Substitutions in a nanobody designed against ribonuclease VapC

The target was the bacterial ribonuclease VapC: MIVLDTNVISEIFRPAPEPRVVDWLASLTGDVAITSVTLAELLAGVRRLADGRRRDELNTRIDAALEPYRGGRAVLPFDDLAADRYADVLVSRENAGVPISTGVAQIAAICLSLGATCATRNVKDFVHTGVDLVDPWKINE

The starting nanobody, numbered sequentially along its chain, was: QLQLVESGGGLVQAGGSMRLSCAASRNIAGFSMGWHRQAPGKQRELVAKIILGLEIYADSVKGRFTISRDNTKNTVYLQMNSLKVEDTAVYYCAALVMGESQEYWGQGTQVTVSS

Backbone model:
């Protein structure tokens, strides 16, 4: 299972997404998901845009893309199994002296609870979490 | 649990058009749907895919082929225009339920492009 974090799925919804990211997404043969944390960040980002055609078009694209997957296994919750991993992540980062944001820790915890790989551009945000990572911008490097 | 049946293949002259259909045995909302092809002696390759509402095309077919879906008919289409001899292959419909590891494949339909 591959979990797309916010920066990866936001790239997919740009008018001209990075070709390397699009090619990587096309190459996936396993299951793909996002977290409820990423969904919340994505929706909040759209709702912060100024009223107008850009906001309306983006909102429509995101709703159309995600609506079939809501309430299924493609939008992963922060559940009680993730809560166990979240505690481990917080303590590990505290012990390493490297603070972690709540959202990153929750995404990491969800991924750990499911043995999922996290796709992200911000690999540094996930250090010392134990999450397997892939950077779609750097697959061939 | 999910059955996919391709149709619409056959013989067509280079420069021609053809439309493939993939009928699903149940509702395909929530599936990532795609078309792959396998030419004789070659590995199966992605042709087109819809994932998270994004339409993705192989470079070799971009601008010539269009993937679409009609969830009310549980059907995925591949419109193929400006066909070339190198487009000759068996075309397979594929489906993946996001959040599950099970992939579903049709039996394939032959497309032959003659010069």
């Amino acid at each position: 299972m591959i979990v797309l974090d916010t920066n990866v799925i936001s790239e997919i919804f740009r008018p001209a997404p990075e070709p390397r990211v699009v090619d990587w997404l096309a190459s996936l043969t396993g299951d793909v998901a996002i977290t409820s944390v990423t969904l919340a960040e994505l929706l909040a980002g759209v709702r912060r845009l100024a009223d107008g055609r850009r906001r309306d078009e983006l909102n429509t694209r995101i709703d159309a893309a995600l609506e079939p997957y809501r309430g299924g296994r493609a939008v992963l919750p922060f559940d009680d199994l993730a809560a166990d991993r979240y505690a481990d992540v917080l303590v590990s980062r505290e012990n390493a002296g490297v603070p972690i944001s709540t959202g990153v820790a929750q995404i990491a915890a969800i991924c750990l609870s499911l043995g999922a790989t996290c796709a992200t551009r911000n690999v540094k945000d996930f250090v010392h979490t134990g999450v397997d990572l892939v950077d779609p911008w750097k697959i061939n490097e | 649990q999910l059955q996919l049946v391709e149709s619409g293949g056959g013989l067509v002259q280079a420069g021609g058009s053809m439309r493939l259909s993939c009928a699903a045995s149940r509702n395909i909302a929530g599936f990532s749907m795609g078309w792959h092809r396998q030419a004789p002696g070659k590995q199966r390759e992605l042709v087109a895919k819809i994932i998270l509402g994004l339409e993705i095309y192989a470079d070799s077919v971009k601008g010539r082929f269009t993937i679409s879906r009609d969830n009310t008919k549980n059907t995925v289409y591949l419109q193929m225009n400006s066909l070339k001899v190198e487009d000759t292959a068996v075309y397979y419909c594929a489906a993946l339920v996001m959040g599950e590891s099970q992939e579903y494949w049709g039996q394939g339909t032959q497309v032959t492009v003659s010069s």

All structures and changes in binding described here were computed predictions, not laboratory measurements.

Step 1. Variant Ile51Trp behaved in prediction as a poorer binder than the starting design, which remained the template, the best design so far. In CDR2, Ile51 had rested against target Leu25 and Val32. No reliable binding geometry emerged with tryptophan, so its contacts could not be assigned. The indole ring may have been too bulky for this nonpolar site.

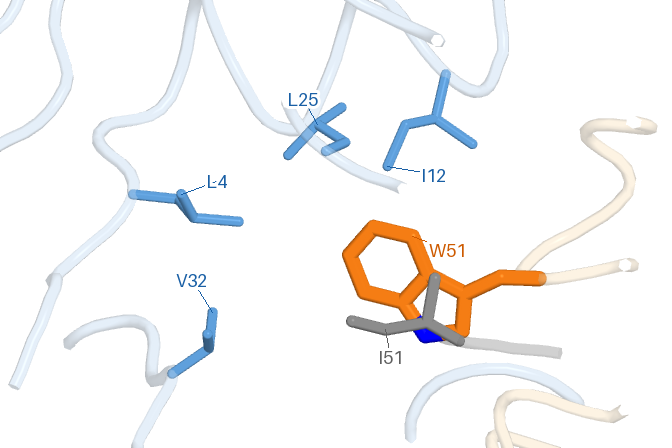
Ile51Trp, with the old side chain in gray, the new one in orange, and target Leu4, Ile12, Leu25 and Val32 in blue. Here and below, any dashes link polar atoms that lie close in one sampled model; only those that persist from model to model count as bonds in the text.

Step 2. With Leu52Glu, Val97Ile and Gln102Arg together, predicted affinity rose, and the variant became the template. The nanobody shifted on the target, and its CDR2 residue 52 moved from target Tyr69 to Ile12. In CDR3, residue 97 lost a glancing contact with target Asp31, while residue 102 gained one with target Thr29. The backbone of binder Ala29 now hydrogen-bonded to target Tyr69, and binder Ile51 and Leu54 reached target Ala26 and Val22, respectively. Binder Lys49 lost its hydrogen bond to the backbone of target Leu28. No single substitution could be credited.

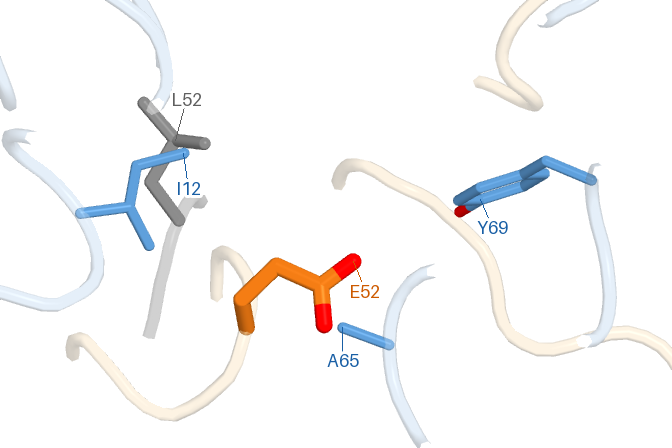
Leu52Glu near target Ile12, Ala65 and Tyr69, with the old binder laid onto the new pose.

Step 3. Gly99Arg was evaluated. This variant was predicted to bind far more weakly than the template and was discarded. Gly99, in CDR3, had formed a backbone-to-backbone hydrogen bond with target Val32, whereas the arginine variant could not be placed with confidence. Such a bond draws two main chains close together, which probably left little room for a side chain.

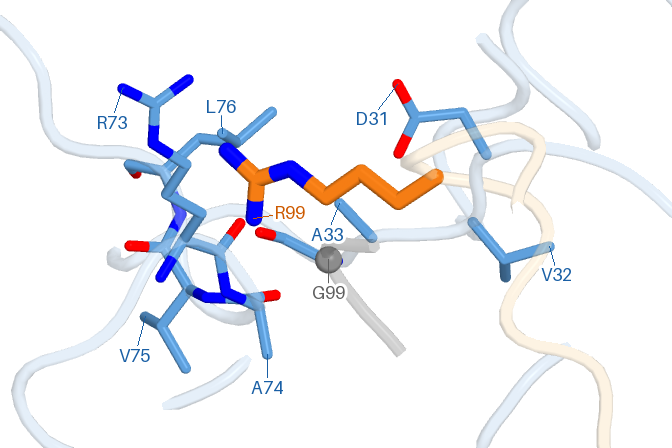
Gly99Arg near target Asp31, Val32, Arg73 and Ala74, with the variant laid onto the earlier design's pose.

Step 4. The variant carrying Ile28Val and Glu52Leu was modelled as an improved binder and became the template. CDR1 residue 28 made no lasting target contact in either form. Binder Glu52 had lain against target Ile12, and the restored leucine met the helical target residues Ile9 and Ala65. Binder Ala29 also gained contact with target Pro68, binder Phe31 reached target Leu25, and the backbone of binder Gly30 hydrogen-bonded to target Tyr69. Leucine plausibly suited its nonpolar neighbors better than a carboxylate did, although the two substitutions were not separated.

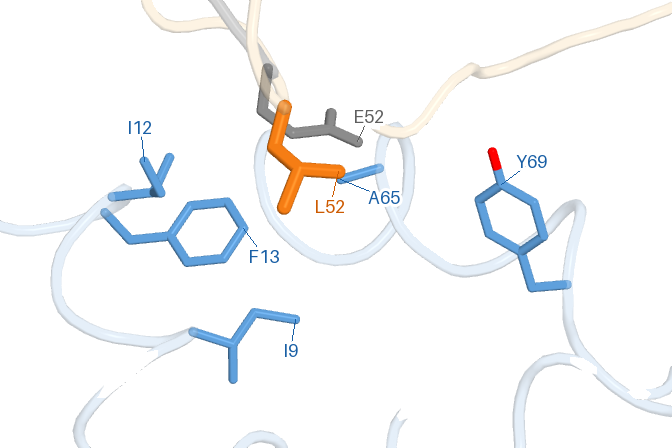
Glu52Leu among target Ile9, Ile12, Phe13, Ala65 and Tyr69.

Step 5. For Glu103Arg, predicted affinity fell, and the template was kept. Glu103, in CDR3, had leaned on target Thr29. Arginine preserved that contact and added a hydrogen bond between the two backbones. The contacts therefore did not explain the cost of reversing the charge.

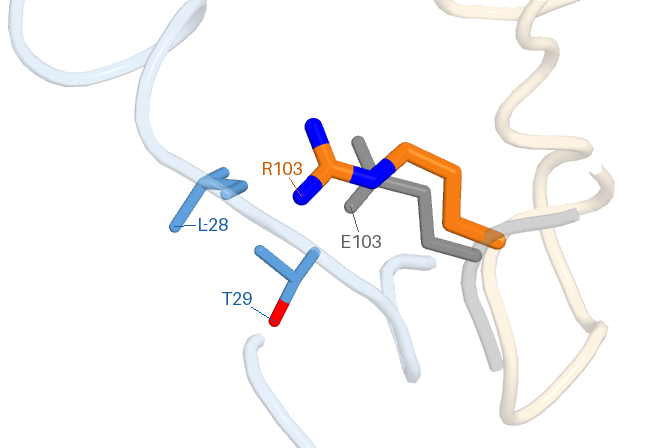
Glu103Arg beside target Leu28 and Thr29.

Step 6. Glu100Leu was examined. The variant was expected to bind much more weakly than the template and was set aside. Glu100, in CDR3, had only brushed the target loop at Gly30, Asp31 and Val32, yet with leucine no dependable arrangement of the complex was found. Such light contacts did not account for so large a loss, though a partly exposed position might favor a well-hydrated side chain.

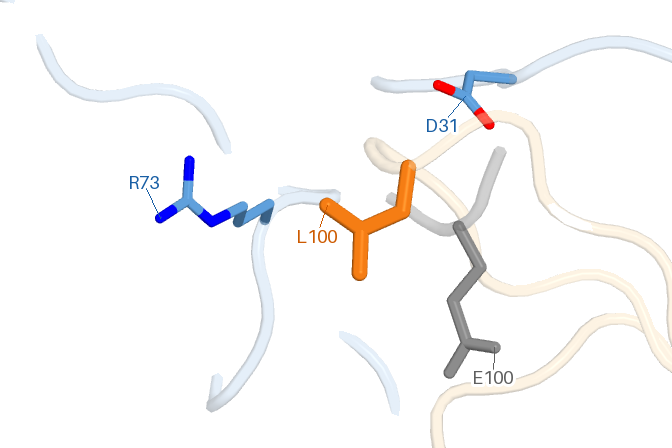
Glu100Leu near target Asp31 and Arg73.

Step 7. Variant Leu52Asp behaved in prediction as a compromised binder and was not retained. Binder Leu52 had contacted target Ile9 and Ala65. Aspartate instead lay against target Phe13 and formed a salt bridge with target Arg61, while binder Phe31 withdrew from target Leu28 and Val32. The new ion pair apparently did not repay the lost nonpolar packing, in keeping with the cost of removing water from a carboxylate.

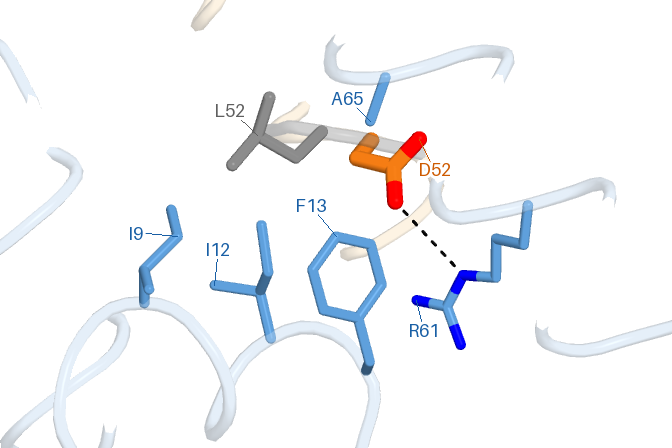
Leu52Asp among target Ile9, Ile12, Phe13, Arg61 and Ala65.

Step 8. With Ser101Tyr, computed affinity went down, leaving the template unchanged. Serine and tyrosine at this CDR3 position both merely grazed target Gly30 and Asp31. The aromatic ring found no additional partner, and the contacts offered no clear reason for the decline.

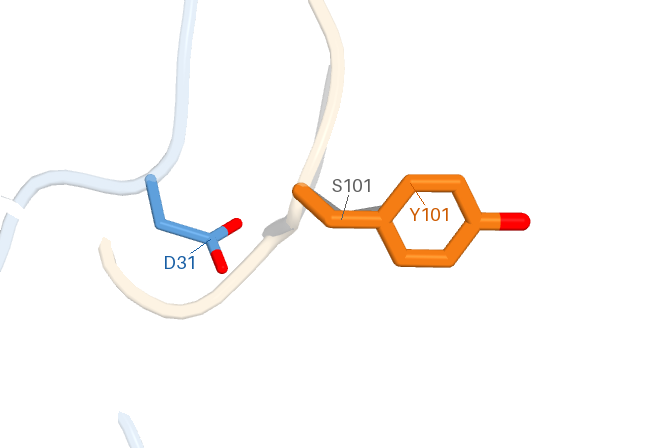
Ser101Tyr beside target Asp31.

Step 9. Phe31Val and Leu96Tyr were evaluated together. This variant was predicted to bind far more weakly than the template and was dropped. Phe31, in CDR1, had engaged target Leu4, Leu25, Leu28 and Val32, with its backbone hydrogen-bonded to target Tyr69. Valine kept only a faint contact with that tyrosine. In CDR3, Leu96 had covered target Leu28, Thr29 and Gly30, of which Tyr96 retained only Thr29. Binder Ala29, Gly30 and Ile51 also lost interactions. Valine was probably too short to fill the hydrophobic site, but its share of the loss was not isolated.

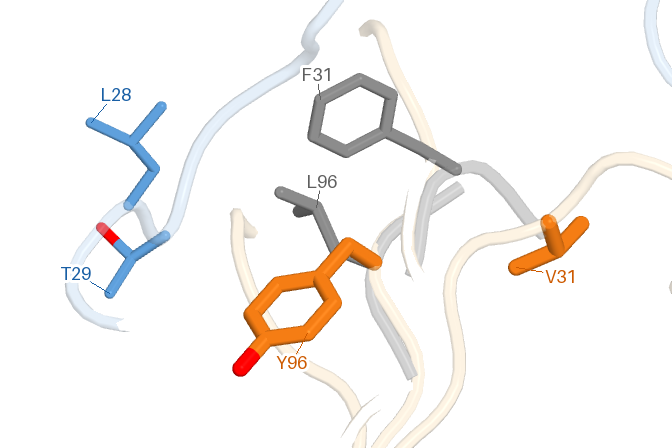
Leu96Tyr and Phe31Val with target Leu28 and Thr29, the old binder laid onto the new pose.

Step 10. Variant Gly30Ser was modelled as a better binder and became the template. The backbone of Gly30, in CDR1, had hydrogen-bonded to target Tyr69, whereas serine only skimmed that residue. The contacts did not explain the gain. Serine allows fewer backbone conformations than glycine and might have steadied the loop.

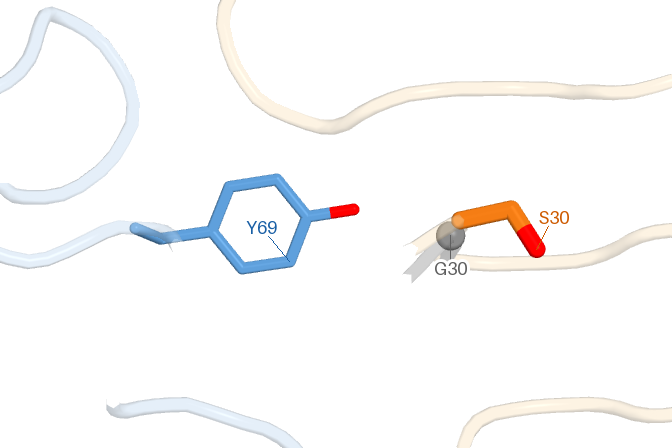
Gly30Ser beside target Tyr69.

Step 11. For Glu100Tyr, predicted affinity declined, and the template stood. In this template, binder Glu100 shared a main-chain hydrogen bond with target Asp31. Tyrosine lost it and made only marginal contacts with target Gly30, Asp31 and Arg73. Together with the leucine result, this suggested that the position suited glutamate better than a more hydrophobic residue.

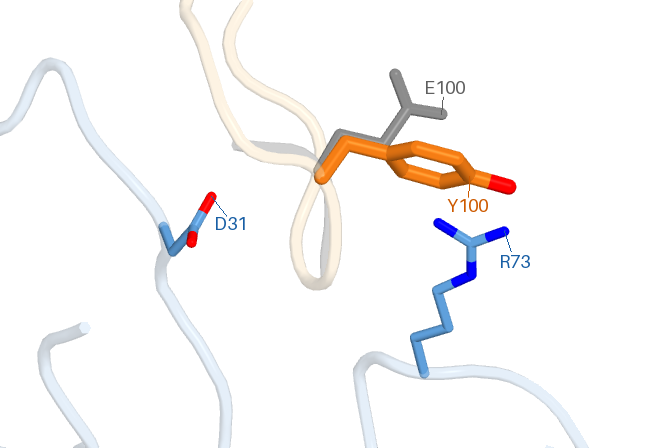
Glu100Tyr near target Asp31 and Arg73.

Step 12. Leu52Phe, Ile97Phe and Glu103Leu were tested as a set. The variant was expected to bind far more weakly than the template and was rejected. Binder Leu52 had contacted target Ile9, Ile12 and Ala65. Phenylalanine gave up Ala65 but added target Leu4, Leu66 and Tyr69. Binder residue 97 lost a slight contact with target Tyr69, and binder residue 103 went from packing and backbone hydrogen bonding with target Thr29 to scarcely meeting it. The backbone of binder Ser101 gained a hydrogen bond to target Asp31, while those of binder Ala29 and Phe31 lost theirs to target Tyr69. Wider contact at one position thus did not ensure improvement, and the loss could not be assigned to one substitution.

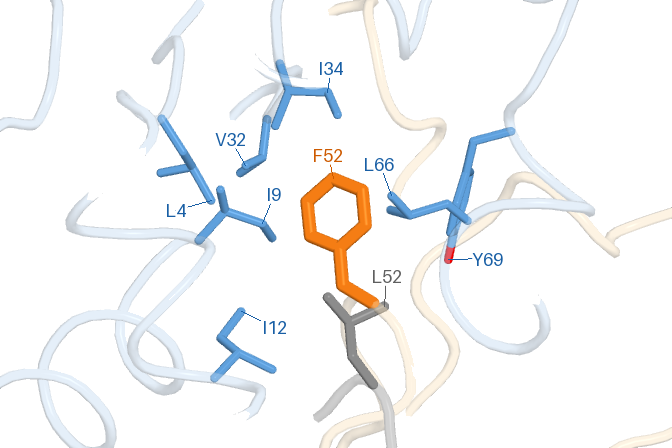
Leu52Phe among target Leu4, Ile9, Ile12, Leu66 and Tyr69.

Step 13. The variant combining Met98Ile and Gly99Gln behaved in prediction as a severely compromised binder and was not kept. CDR3 residue 98 stayed against target Tyr69 and Ala74 but left Val32. The backbone of binder Gly99 had hydrogen-bonded to target Val32 and Arg73. Glutamine instead bonded through its backbone to target Asp31, bonded to the backbone of target Arg73, and lay against target Ala74. Binder Ala29 and Phe31 again lost their bonds to target Tyr69. Given step 3, replacing the glycine was a likely contributor.

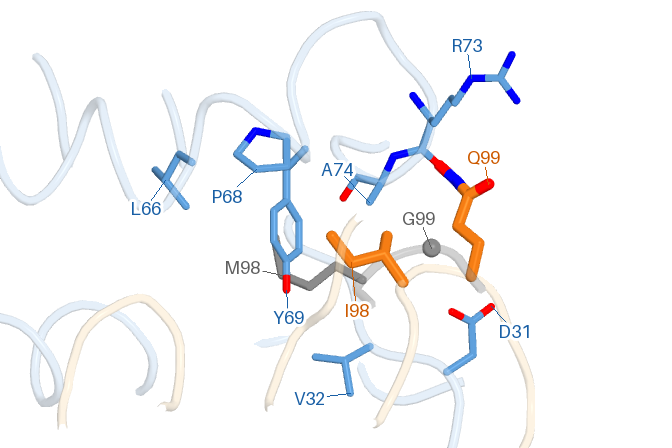
Met98Ile and Gly99Gln near target Asp31, Val32, Tyr69, Arg73 and Ala74.

Step 14. With Ile51Thr, computed affinity dropped sharply, and the template was retained. Binder Ile51 had spanned Leu25 and Ala26 on a target helix. Threonine reached only Leu25, and binder Leu52 lost contact with target Ala65. Since both a smaller, polar residue and the much larger tryptophan fared worse, the site appeared to favor a nonpolar side chain of intermediate size.

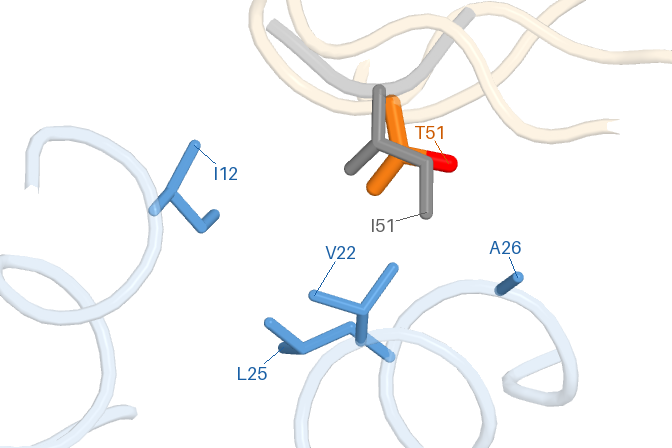
Ile51Thr near target Ile12, Val22, Leu25 and Ala26.

Step 15. Ala29Val was evaluated. This variant was predicted to bind about as strongly as the template, which was left unchanged. Both residues at this CDR1 position rested on target Pro68 and hydrogen-bonded through the backbone to target Tyr69. The extra bulk seemed to be tolerated without adding an interaction.

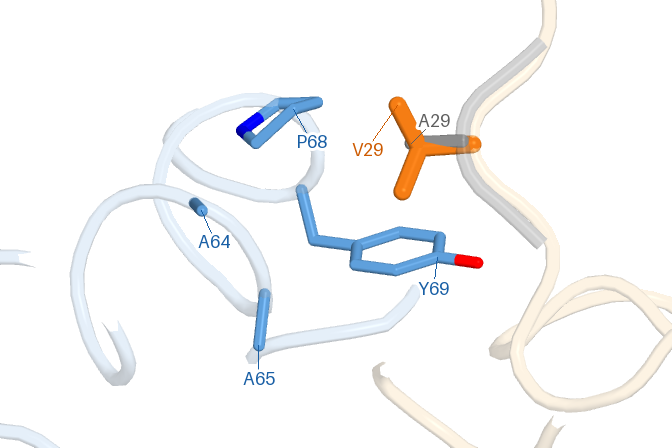
Ala29Val near target Ala64, Ala65, Pro68 and Tyr69.

Step 16. The variant bearing Ala29Tyr and Gly99Ile was modelled as a much poorer binder and was discarded. Binder Tyr29 stayed on target Pro68 but lost the backbone bond to target Tyr69. Binder Ile99 lay against target Arg73 without the glycine's hydrogen bonds to target Val32 and Arg73. Binder Phe31 also parted from target Leu4 and Leu25, and binder Leu52 from target Ala65. The result again fitted a preference for glycine at position 99, although the tyrosine might have contributed.

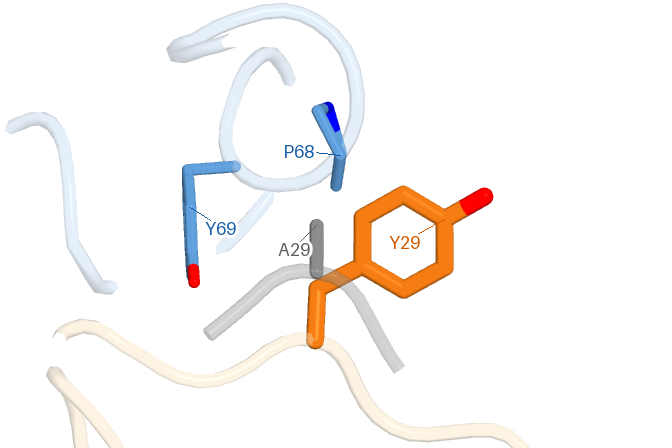
Ala29Tyr beside target Pro68 and Tyr69.

Step 17. For Met98Val, predicted affinity increased, and the variant became the template. Binder Met98 had contacted target Val32, Tyr69 and Ala74, whereas valine settled on target Pro68 and Tyr69. Binder Leu52 gained contact with target Tyr69, binder Ala29 and Phe31 lost their backbone bonds to it, and Phe31 also left target Leu25. The compact side chain may have allowed better packing around the tyrosine. The similar isoleucine had been tried only alongside Gly99Gln, so it offered no clean comparison.

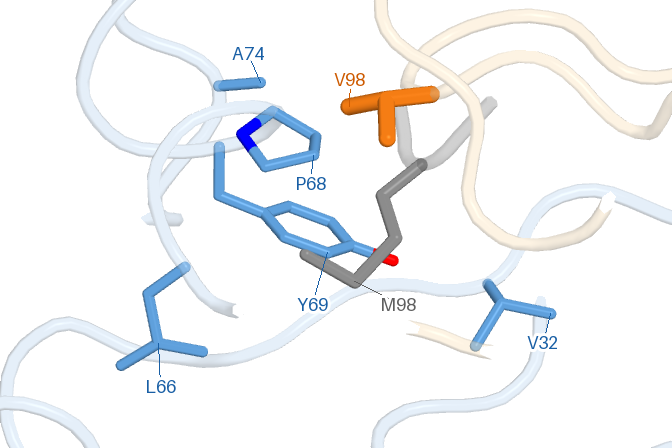
Met98Val among target Val32, Leu66, Pro68, Tyr69 and Ala74.

The best design overall carried Ile28Val, Gly30Ser, Val97Ile, Met98Val and Gln102Arg. It was predicted to bind far better than the starting nanobody, and its interface was modelled with confidence.

Its sequence was: QLQLVESGGGLVQAGGSMRLSCAASRNVASFSMGWHRQAPGKQRELVAKIILGLEIYADSVKGRFTISRDNTKNTVYLQMNSLKVEDTAVYYCAALIVGESREYWGQGTQVTVSS

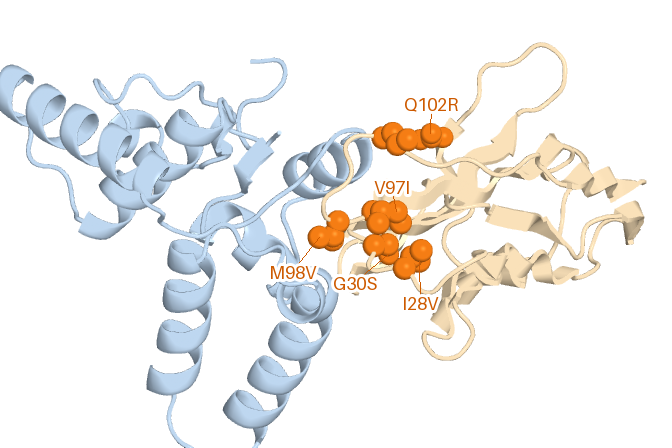
The whole final complex, with the target in pale blue, the binder in pale orange, and side chains that differ from the start as orange spheres.

Against VapC, the predictions favored a largely hydrophobic interface built from side chains of well-matched size. Binder Phe31 supplied an aromatic ring to target Leu4, Leu28 and Val32. CDR2 supplied medium-sized aliphatic residues: Ile51 against target Leu25 and Ala26, Leu52 against target Ile12, Ala65 and Tyr69, Leu54 against target Ile12, Pro17 and Val22, and Ile56 against target Val22. Binder Lys49 added a hydrogen bond to the backbone of target Ala26. Binder Leu96 covered the target loop from Leu28 to Gly30, while the small nonpolar binder residues Ala29 and Val98 met target Pro68, with Val98 also reaching target Tyr69.

Around this core, the predictions favored serine at binder positions 30 and 101, glycine at 99, and glutamate at 100 and 103, even where contacts were slight. They argued against tryptophan or threonine at 51, aspartate at 52, large side chains at 99, leucine or tyrosine at 100, tyrosine at 101 and arginine at 103. Shrinking binder Phe31 or enlarging Leu52 or Leu96 also looked unfavorable, though only in combination with other substitutions. A new salt bridge or hydrogen bond did not ensure stronger predicted binding, and the backbone bonds to target Tyr69 proved dispensable in a design that kept most of its nonpolar packing.